# Reviewing a minibinder against a Vibrionaceae NIPSNAP protein

The target is a NIPSNAP domain-containing protein from Vibrionaceae, and the sequence may cover just one domain of it. The binder is an 84-residue helical miniprotein. Every structure and outcome here is computed, and none is measured.

Target: MAIVELREYKLRPGMMKKWLVWMESQILPYQISKGMKVLNTFTHEDEQGEQWFIWLREFQSMEHREEVYARTYNEWWKETMRPKVFEHIYENEVRVRLLSPQTLMD

Starting binder: GEEEEEIFEEIEEEAEREFEAFDDTLFEILKEGGEDAEERFRLVLDYYERRLRRRFRRGGNRAVLEAAIRRFVALFLRYFGRRR

Modelled complex:
């Protein structure tokens, strides 16, 4: 029933510091206020030296995810924030995977 | 000293800016409403409390930090009045 969304963003050269500052100052407060439960955030450097921002978001169900998405990704976000996101990351390199959380560590 | 006072003043100003951002965010949740509004408030409270603690970890005034967190919790309770 609960789902965890794994998202991976490849950063344009030199953008990681600006991205992290903006994630903290604007993106995270905004998206959390809309119902995004952010579990953790990470950075990773791959074998080619490319920089990745990786984060996990949890939803109570696919239906809940749809509700949160509709509230979060409104017209203002699409017109104002989304273009700024793609100034920092490559749109065609965004990776998304839906995971089923397990209670093996509880 | 004068340098220490400037640092404390910056800490208090930053805490006030954090509170204003928190207050604005809660107000927007109230305007939107919805069955999950209280849960969204809890997520926002948790986020801002963690952010405030992280920013003041480096030897900030603990009394200022704890007072700011109490203001965050009090604002939450003012709007929902049931739980922290």
């Amino acid at each position: 029933m609960a789902i965890v969304e794994l998202r991976e963003y490849k950063l344009r050269p030199g953008m990681m510091k600006k991205w992290l500052v903006w994630m903290e100052s604007q993106i995270l407060p905004y998206q959390i206020s809309k119902g995004m439960k952010v579990l953790n955030t990470f950075t990773h450097e791959d074998e080619q030296g490319e920089q990745w921002f990786i984060w996990l978001r949890e939803f109570q169900s696919m239906e809940h995810r749809e509700e949160v998405y509709a509230r979060t990704y409104n017209e203002w976000w699409k017109e104002t924030m989304r273009p700024k996101v793609f100034e920092h990351i490559y749109e065609n390199e965004v990776r998304v995977r839906l995971l089923s959380p397990q209670t093996l560590m509880d | 000293g004068e340098e220490e006072e400037e640092i404390f003043e910056e800490i208090e100003e930053e805490a006030e800016r954090e509170f204003e951002a928190f207050d604005d965010t809660l107000f927007e949740i109230l305007k939107e409403g919805g069955e999950d509004a209280e849960e969204r408030f809890r997520l926002v409270l948790d986020y801002y409390e963690r952010r405030l603690r992280r920013r003041f970890r480096r030897g900030g005034n603990r009394a200022v930090l704890e007072a700011a967190i109490r203001r965050f919790v009090a604002l939450f309770l003012r709007y929902f009045g049931r739980r922290r």

The site is a helical stretch of the target from M23 to K34, the loop that follows, and R71 on another helix. Acidic E24 lies at one end, L28, P29 and I32 form a nonpolar middle, and the far end is basic. The binder meets it mainly with helix 2, assisted by helix 1. Each mutant is made from, and compared with, the best design so far, called the baseline.

## E39N+R51V

This form of the binder is predicted to grip the target less tightly. In helix 2, R51 rests against the target's E24 and hydrogen-bonds to its backbone, while E39 has no stable partner. Valine can neither reach as far nor donate that bond, but the mutant has no reliable pose and the changes cannot be separated.

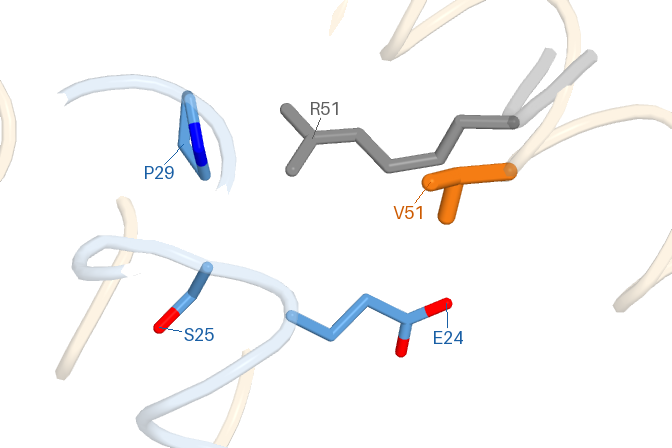
R51V near target E24, S25 and P29, with the old side chain gray, the new one orange and target residues blue. Dashes in these pictures mark polar contacts in a single prediction; the text follows the consensus of the predictions, so the two can differ.

## Y48I

Relative to the baseline, Y48I greatly weakens the predicted association. The binder's Y48 lies against target P29, and aromatic rings pair well with proline. Branched isoleucine may fit that surface poorly, though no dependable pose confirms it.

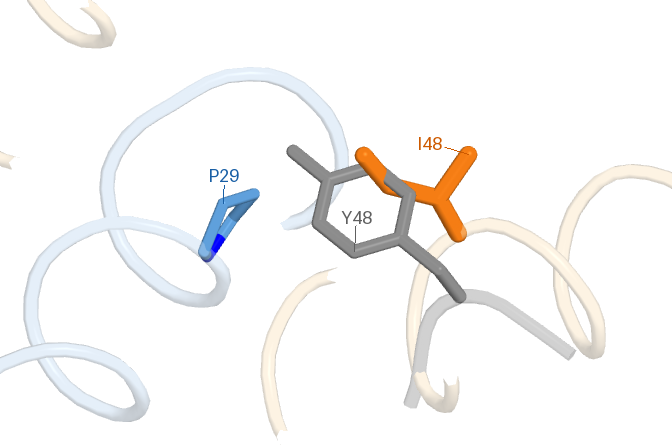
Y48I beside target P29.

## Y47I+Y48W

The model estimates that this pair sharply diminishes binding and leaves the pose uncertain. The binder's Y47 covers target L28, P29 and I32 while hydrogen-bonding to the E24 backbone. Isoleucine cannot do both jobs, and tryptophan may crowd P29, so either change could be responsible.

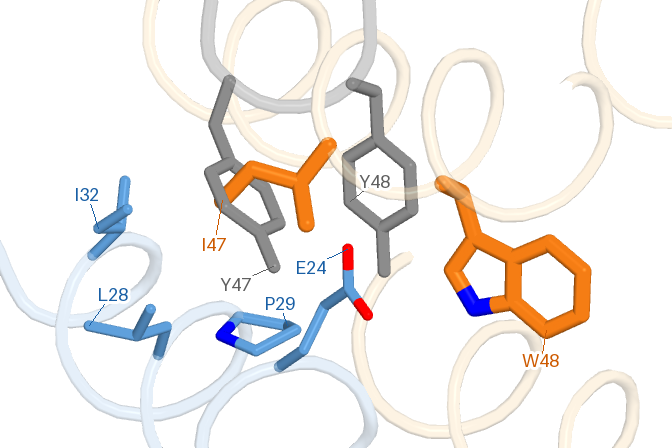
Y47I+Y48W with target E24, L28, P29 and I32.

## L43D+R55S

Next to the baseline, this mutant is predicted to bind better. In helix 2, L43 touches target G35, whereas D43 forms a salt bridge with target K37, which the binder's E39 now also engages. S55 gives up the arginine's bridge to target E24. An acid plausibly suits this basic loop, but neither change is tested alone. Both carry forward.

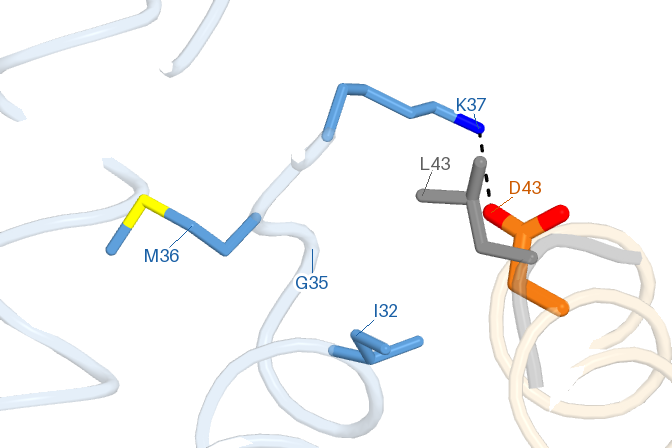
L43D near target I32, G35, M36 and K37.

## A21F+T25L

Applied to the baseline, A21F+T25L is computed to favor binding. In helix 1, A21 has no lasting contact and T25 only grazes target P29 and S33. Now F21 leans on target Q26, L25 nestles against P29, Y30 and S33, and the binder's R51 gains a salt bridge to E24. The larger nonpolar side chains probably fill space between the helices, and they join the baseline together.

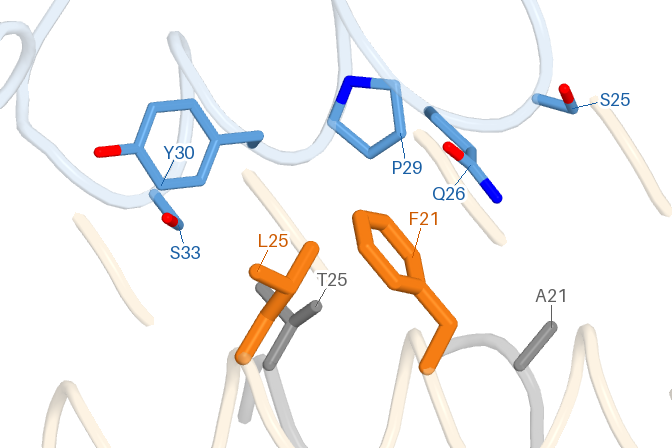
A21F+T25L along target S25, Q26, P29, Y30 and S33.

## D36Q

D36Q likely leaves complex formation about the same. This binder loop residue trades a salt bridge with target R71 for a faint touch on H64. The bridge appears dispensable, perhaps because water competes for it. The baseline keeps D36.

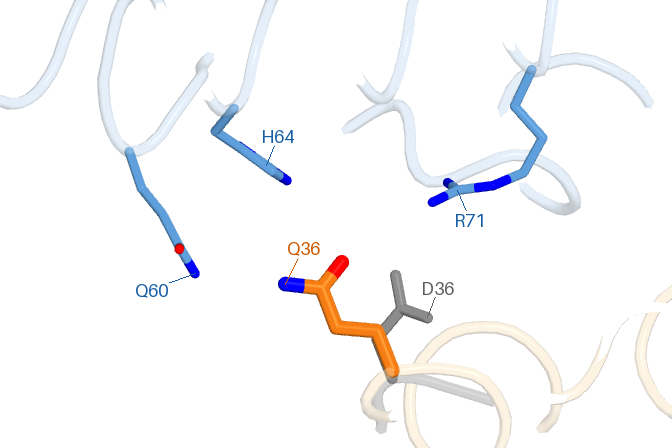
D36Q near target Q60, H64 and R71.

## E39K

The E39K form is predicted to grip about as tightly as the baseline and is not adopted. K39 finds no partner, and target K37 loses its bridges to binder positions 39 and 43. That cautions against crediting those bridges for the earlier gain from L43D+R55S.

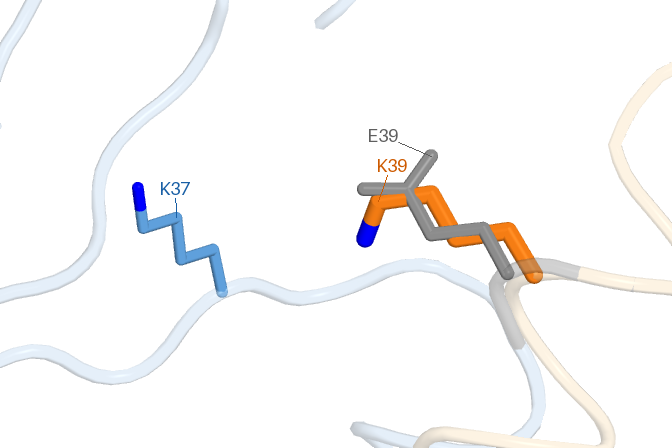
E39K beside target K37.

## L25W

L25W greatly weakens the modelled association. Like leucine, tryptophan touches target P29 and Y30, but it exchanges S33 for W76. The pose shifts, bringing binder Y48 onto P29 and parting E39 from target K37. The indole is probably too bulky for the space leucine occupies.

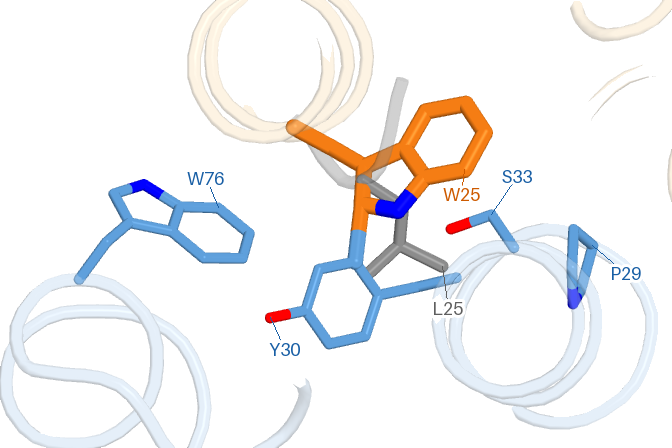
L25W with target P29, Y30, S33 and W76, the old binder laid onto the new pose.

## E28L

The model estimates little change in binding for E28L. In helix 1, E28 only brushes target K34, and leucine makes no lasting contact, although binder F21 picks up target P29. The position seems peripheral, and E28 stays.

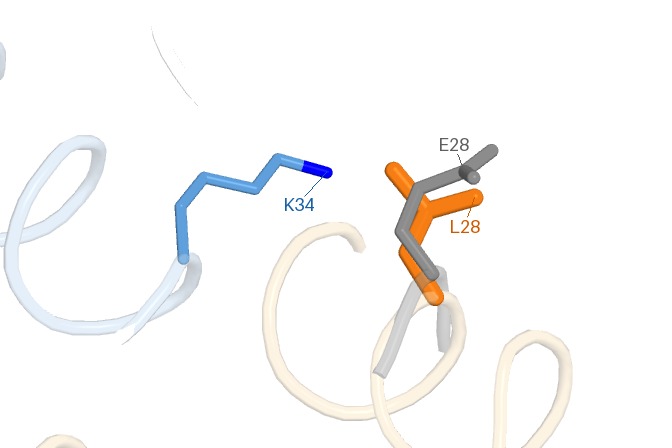
E28L near target K34.

## D36T+E39I

This mutant is predicted to bind worse than the baseline. The bridges to target R71 and K37 disappear, and neither new side chain finds a partner. Binder R40 also loses its hydrogen bond to the target's S33 backbone and its contact with R71, while L25 leaves S33. Binder E28 gains Y30 and K34, apparently without compensating. Since each acid can be replaced alone, the cost may come from losing both or from these particular branched replacements.

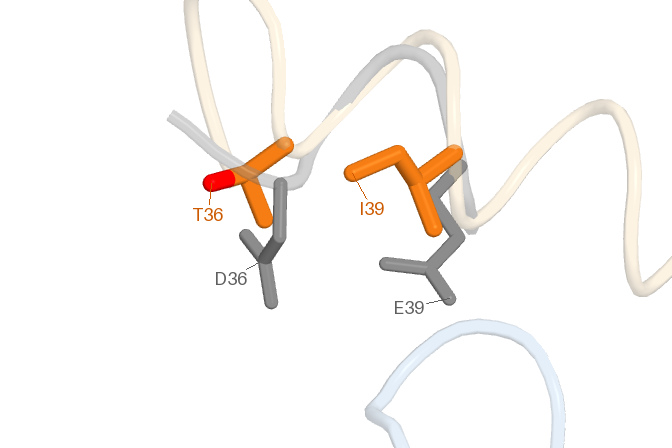
D36T+E39I, the old binder laid onto the new pose, with no target residue close enough to draw.

## F21H+Y47E

In the prediction, F21H+Y47E strongly disfavors binding. H21 keeps the contact with target Q26 and adds hydrogen bonds to it, and binder E14 reaches V21 and S25. E47, however, merely skims target I32, giving up tyrosine's broad coverage and its bond to the E24 backbone. A charge facing this nonpolar patch is the likelier problem, though it is not isolated.

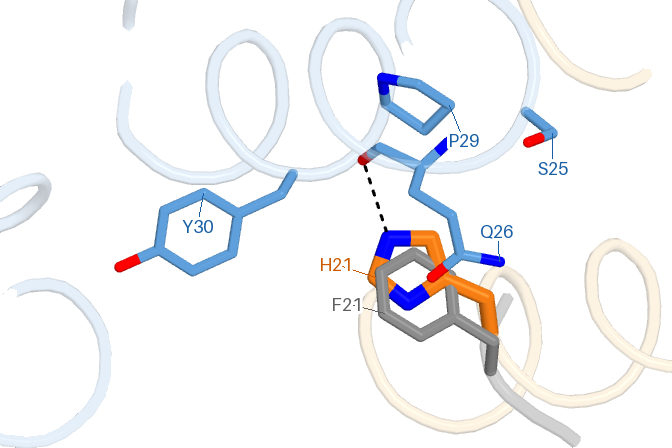
F21H near target S25, Q26, P29 and Y30.

## D43M+Y47E

D43M+Y47E likely disfavors complex formation. M43 swaps the bridge to target K37 for contact with I32, and E47 only grazes E24 and P29. Binder E39 and R51 lose their salt bridges too. Y47E again accompanies a loss, a smaller one here, possibly because methionine covers some of the vacated surface.

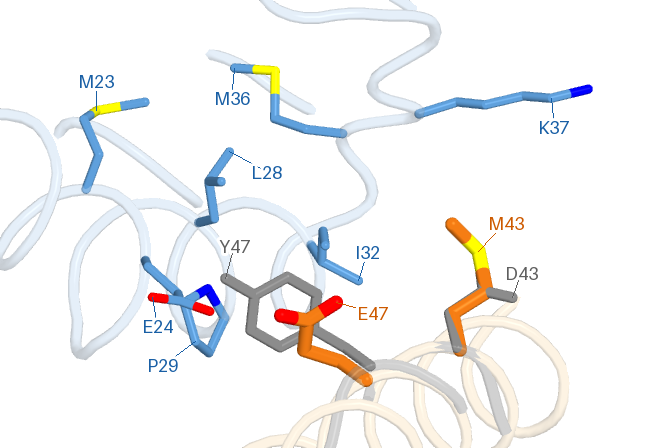
D43M+Y47E among target M23, E24, L28, P29, I32, M36 and K37.

## R51F

The R51F form is predicted to grip the target more tightly. Phenylalanine lies against target E24 and S25, as arginine does, but without the salt bridge, and binder Y47 no longer packs against E24. The contacts alone do not explain the gain; a rigid ring may cover this surface at less cost than a flexible, hydrated arginine. F51 enters the baseline.

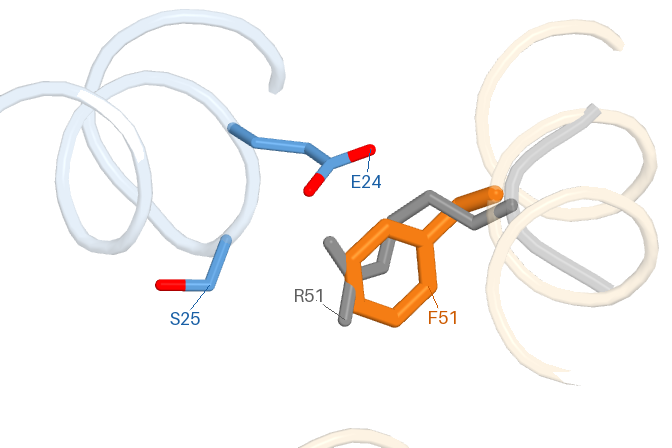
R51F against target E24 and S25.

## D24F+F80V

This pair barely alters the computed association and is not kept. Binder position 24 goes from no stable contact to a glancing one with target W76. Position 80, in helix 3, has no steady partner before or after.

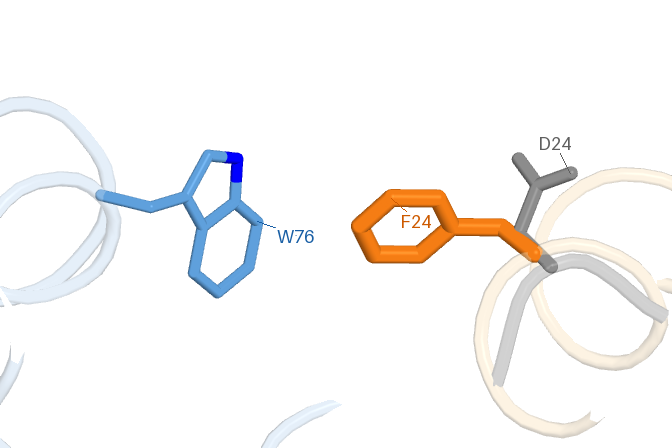
D24F near target W76.

## L25V+R40H

The model estimates that L25V+R40H diminishes binding. V25 only just reaches the target's P29, Y30 and S33, where leucine sits snugly. H40 preserves the hydrogen bond to the S33 backbone but lets go of K34 and R71, and binder D36 loses its R71 bridge. Binder F21 gains W76, yet both new side chains seem too short, and either may be responsible.

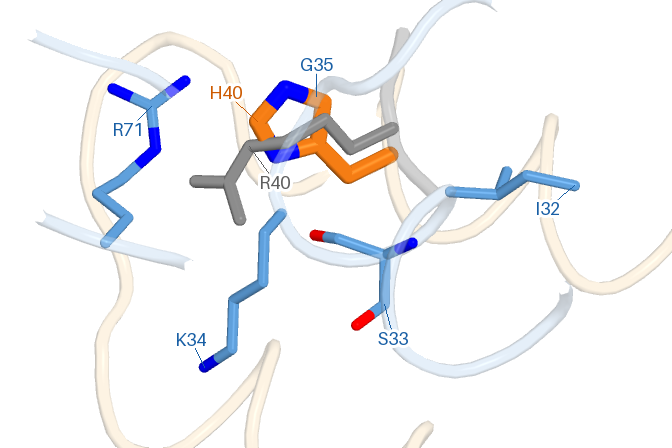
R40H with target I32, S33, K34, G35 and R71.

## E32W+R40Q

This mutant is predicted to bind far worse, with no trustworthy pose. In the baseline, binder E32 bridges to target K34, while R40 bonds to the S33 backbone and spans S33, K34, G35 and R71. Tryptophan cannot form the bridge and glutamine has less reach, so both are suspects.

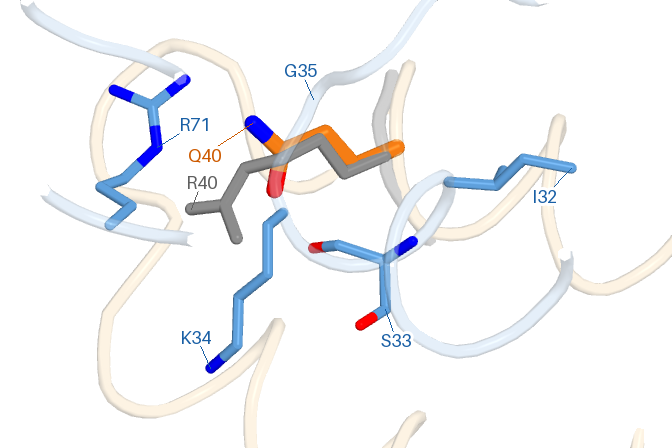
R40Q with target I32, S33, K34, G35 and R71.

## F22Y+R40E

F22Y+R40E is computed to strongly disfavor binding, and the pose is again unresolved. Binder F22 rests on target P29, where an added hydroxyl may be unwelcome. Glutamate at 40 might seem suited to the nearby target R71, but it cannot donate a hydrogen bond to the S33 backbone. Arginine's reach and bonding may outweigh its like-charge repulsion, although position 40 is never changed alone.

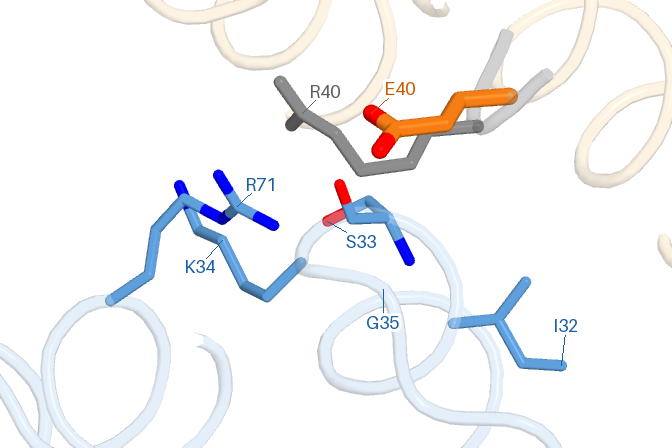
R40E with target I32, S33, K34, G35 and R71, the mutant laid onto the earlier design's pose.

## The resulting design

The best design carries A21F+T25L+L43D+R51F+R55S. It is predicted to bind far better than the starting binder, with a confidently modelled interface.

Final binder: GEEEEEIFEEIEEEAEREFEFFDDLLFEILKEGGEDAEERFRDVLDYYERFLRRSFRRGGNRAVLEAAIRRFVALFLRYFGRRR

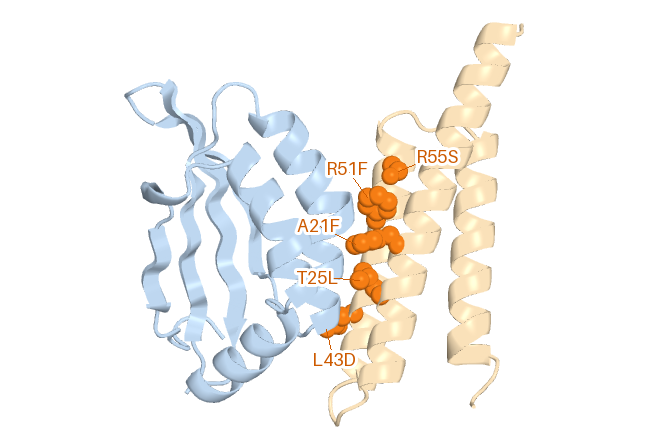
The whole final complex, with the target pale blue, the binder pale orange and side chains that differ from the start as orange spheres.

## What this target wants

The predictions favor nonpolar coverage of the target's helix around P29. On binder helix 1, that means F21 against Q26, F22 on P29 and a leucine-sized residue at 25. On helix 2, it means V44 against I32 and S33, Y47 across the nonpolar patch and F51 over E24 and S25. Position 40 appears to want arginine, long enough to span the helix end and bond to the S33 backbone. The evidence for positions 21, 22, 40 and 47 comes from paired changes, and V44 is untested.

Charged partners line the edges: binder R54 and R58 face target E24, E32 faces K34, D36 faces R71, and E39 and D43 face K37. The R71 and K37 bridges each look expendable, but the mutant lacking both fares worse.

The predictions argue against tryptophan at 25 and isoleucine at 48, even though Y48 is not among the final contacts. Less directly, they argue against an acid at 47 and shorter side chains at 40.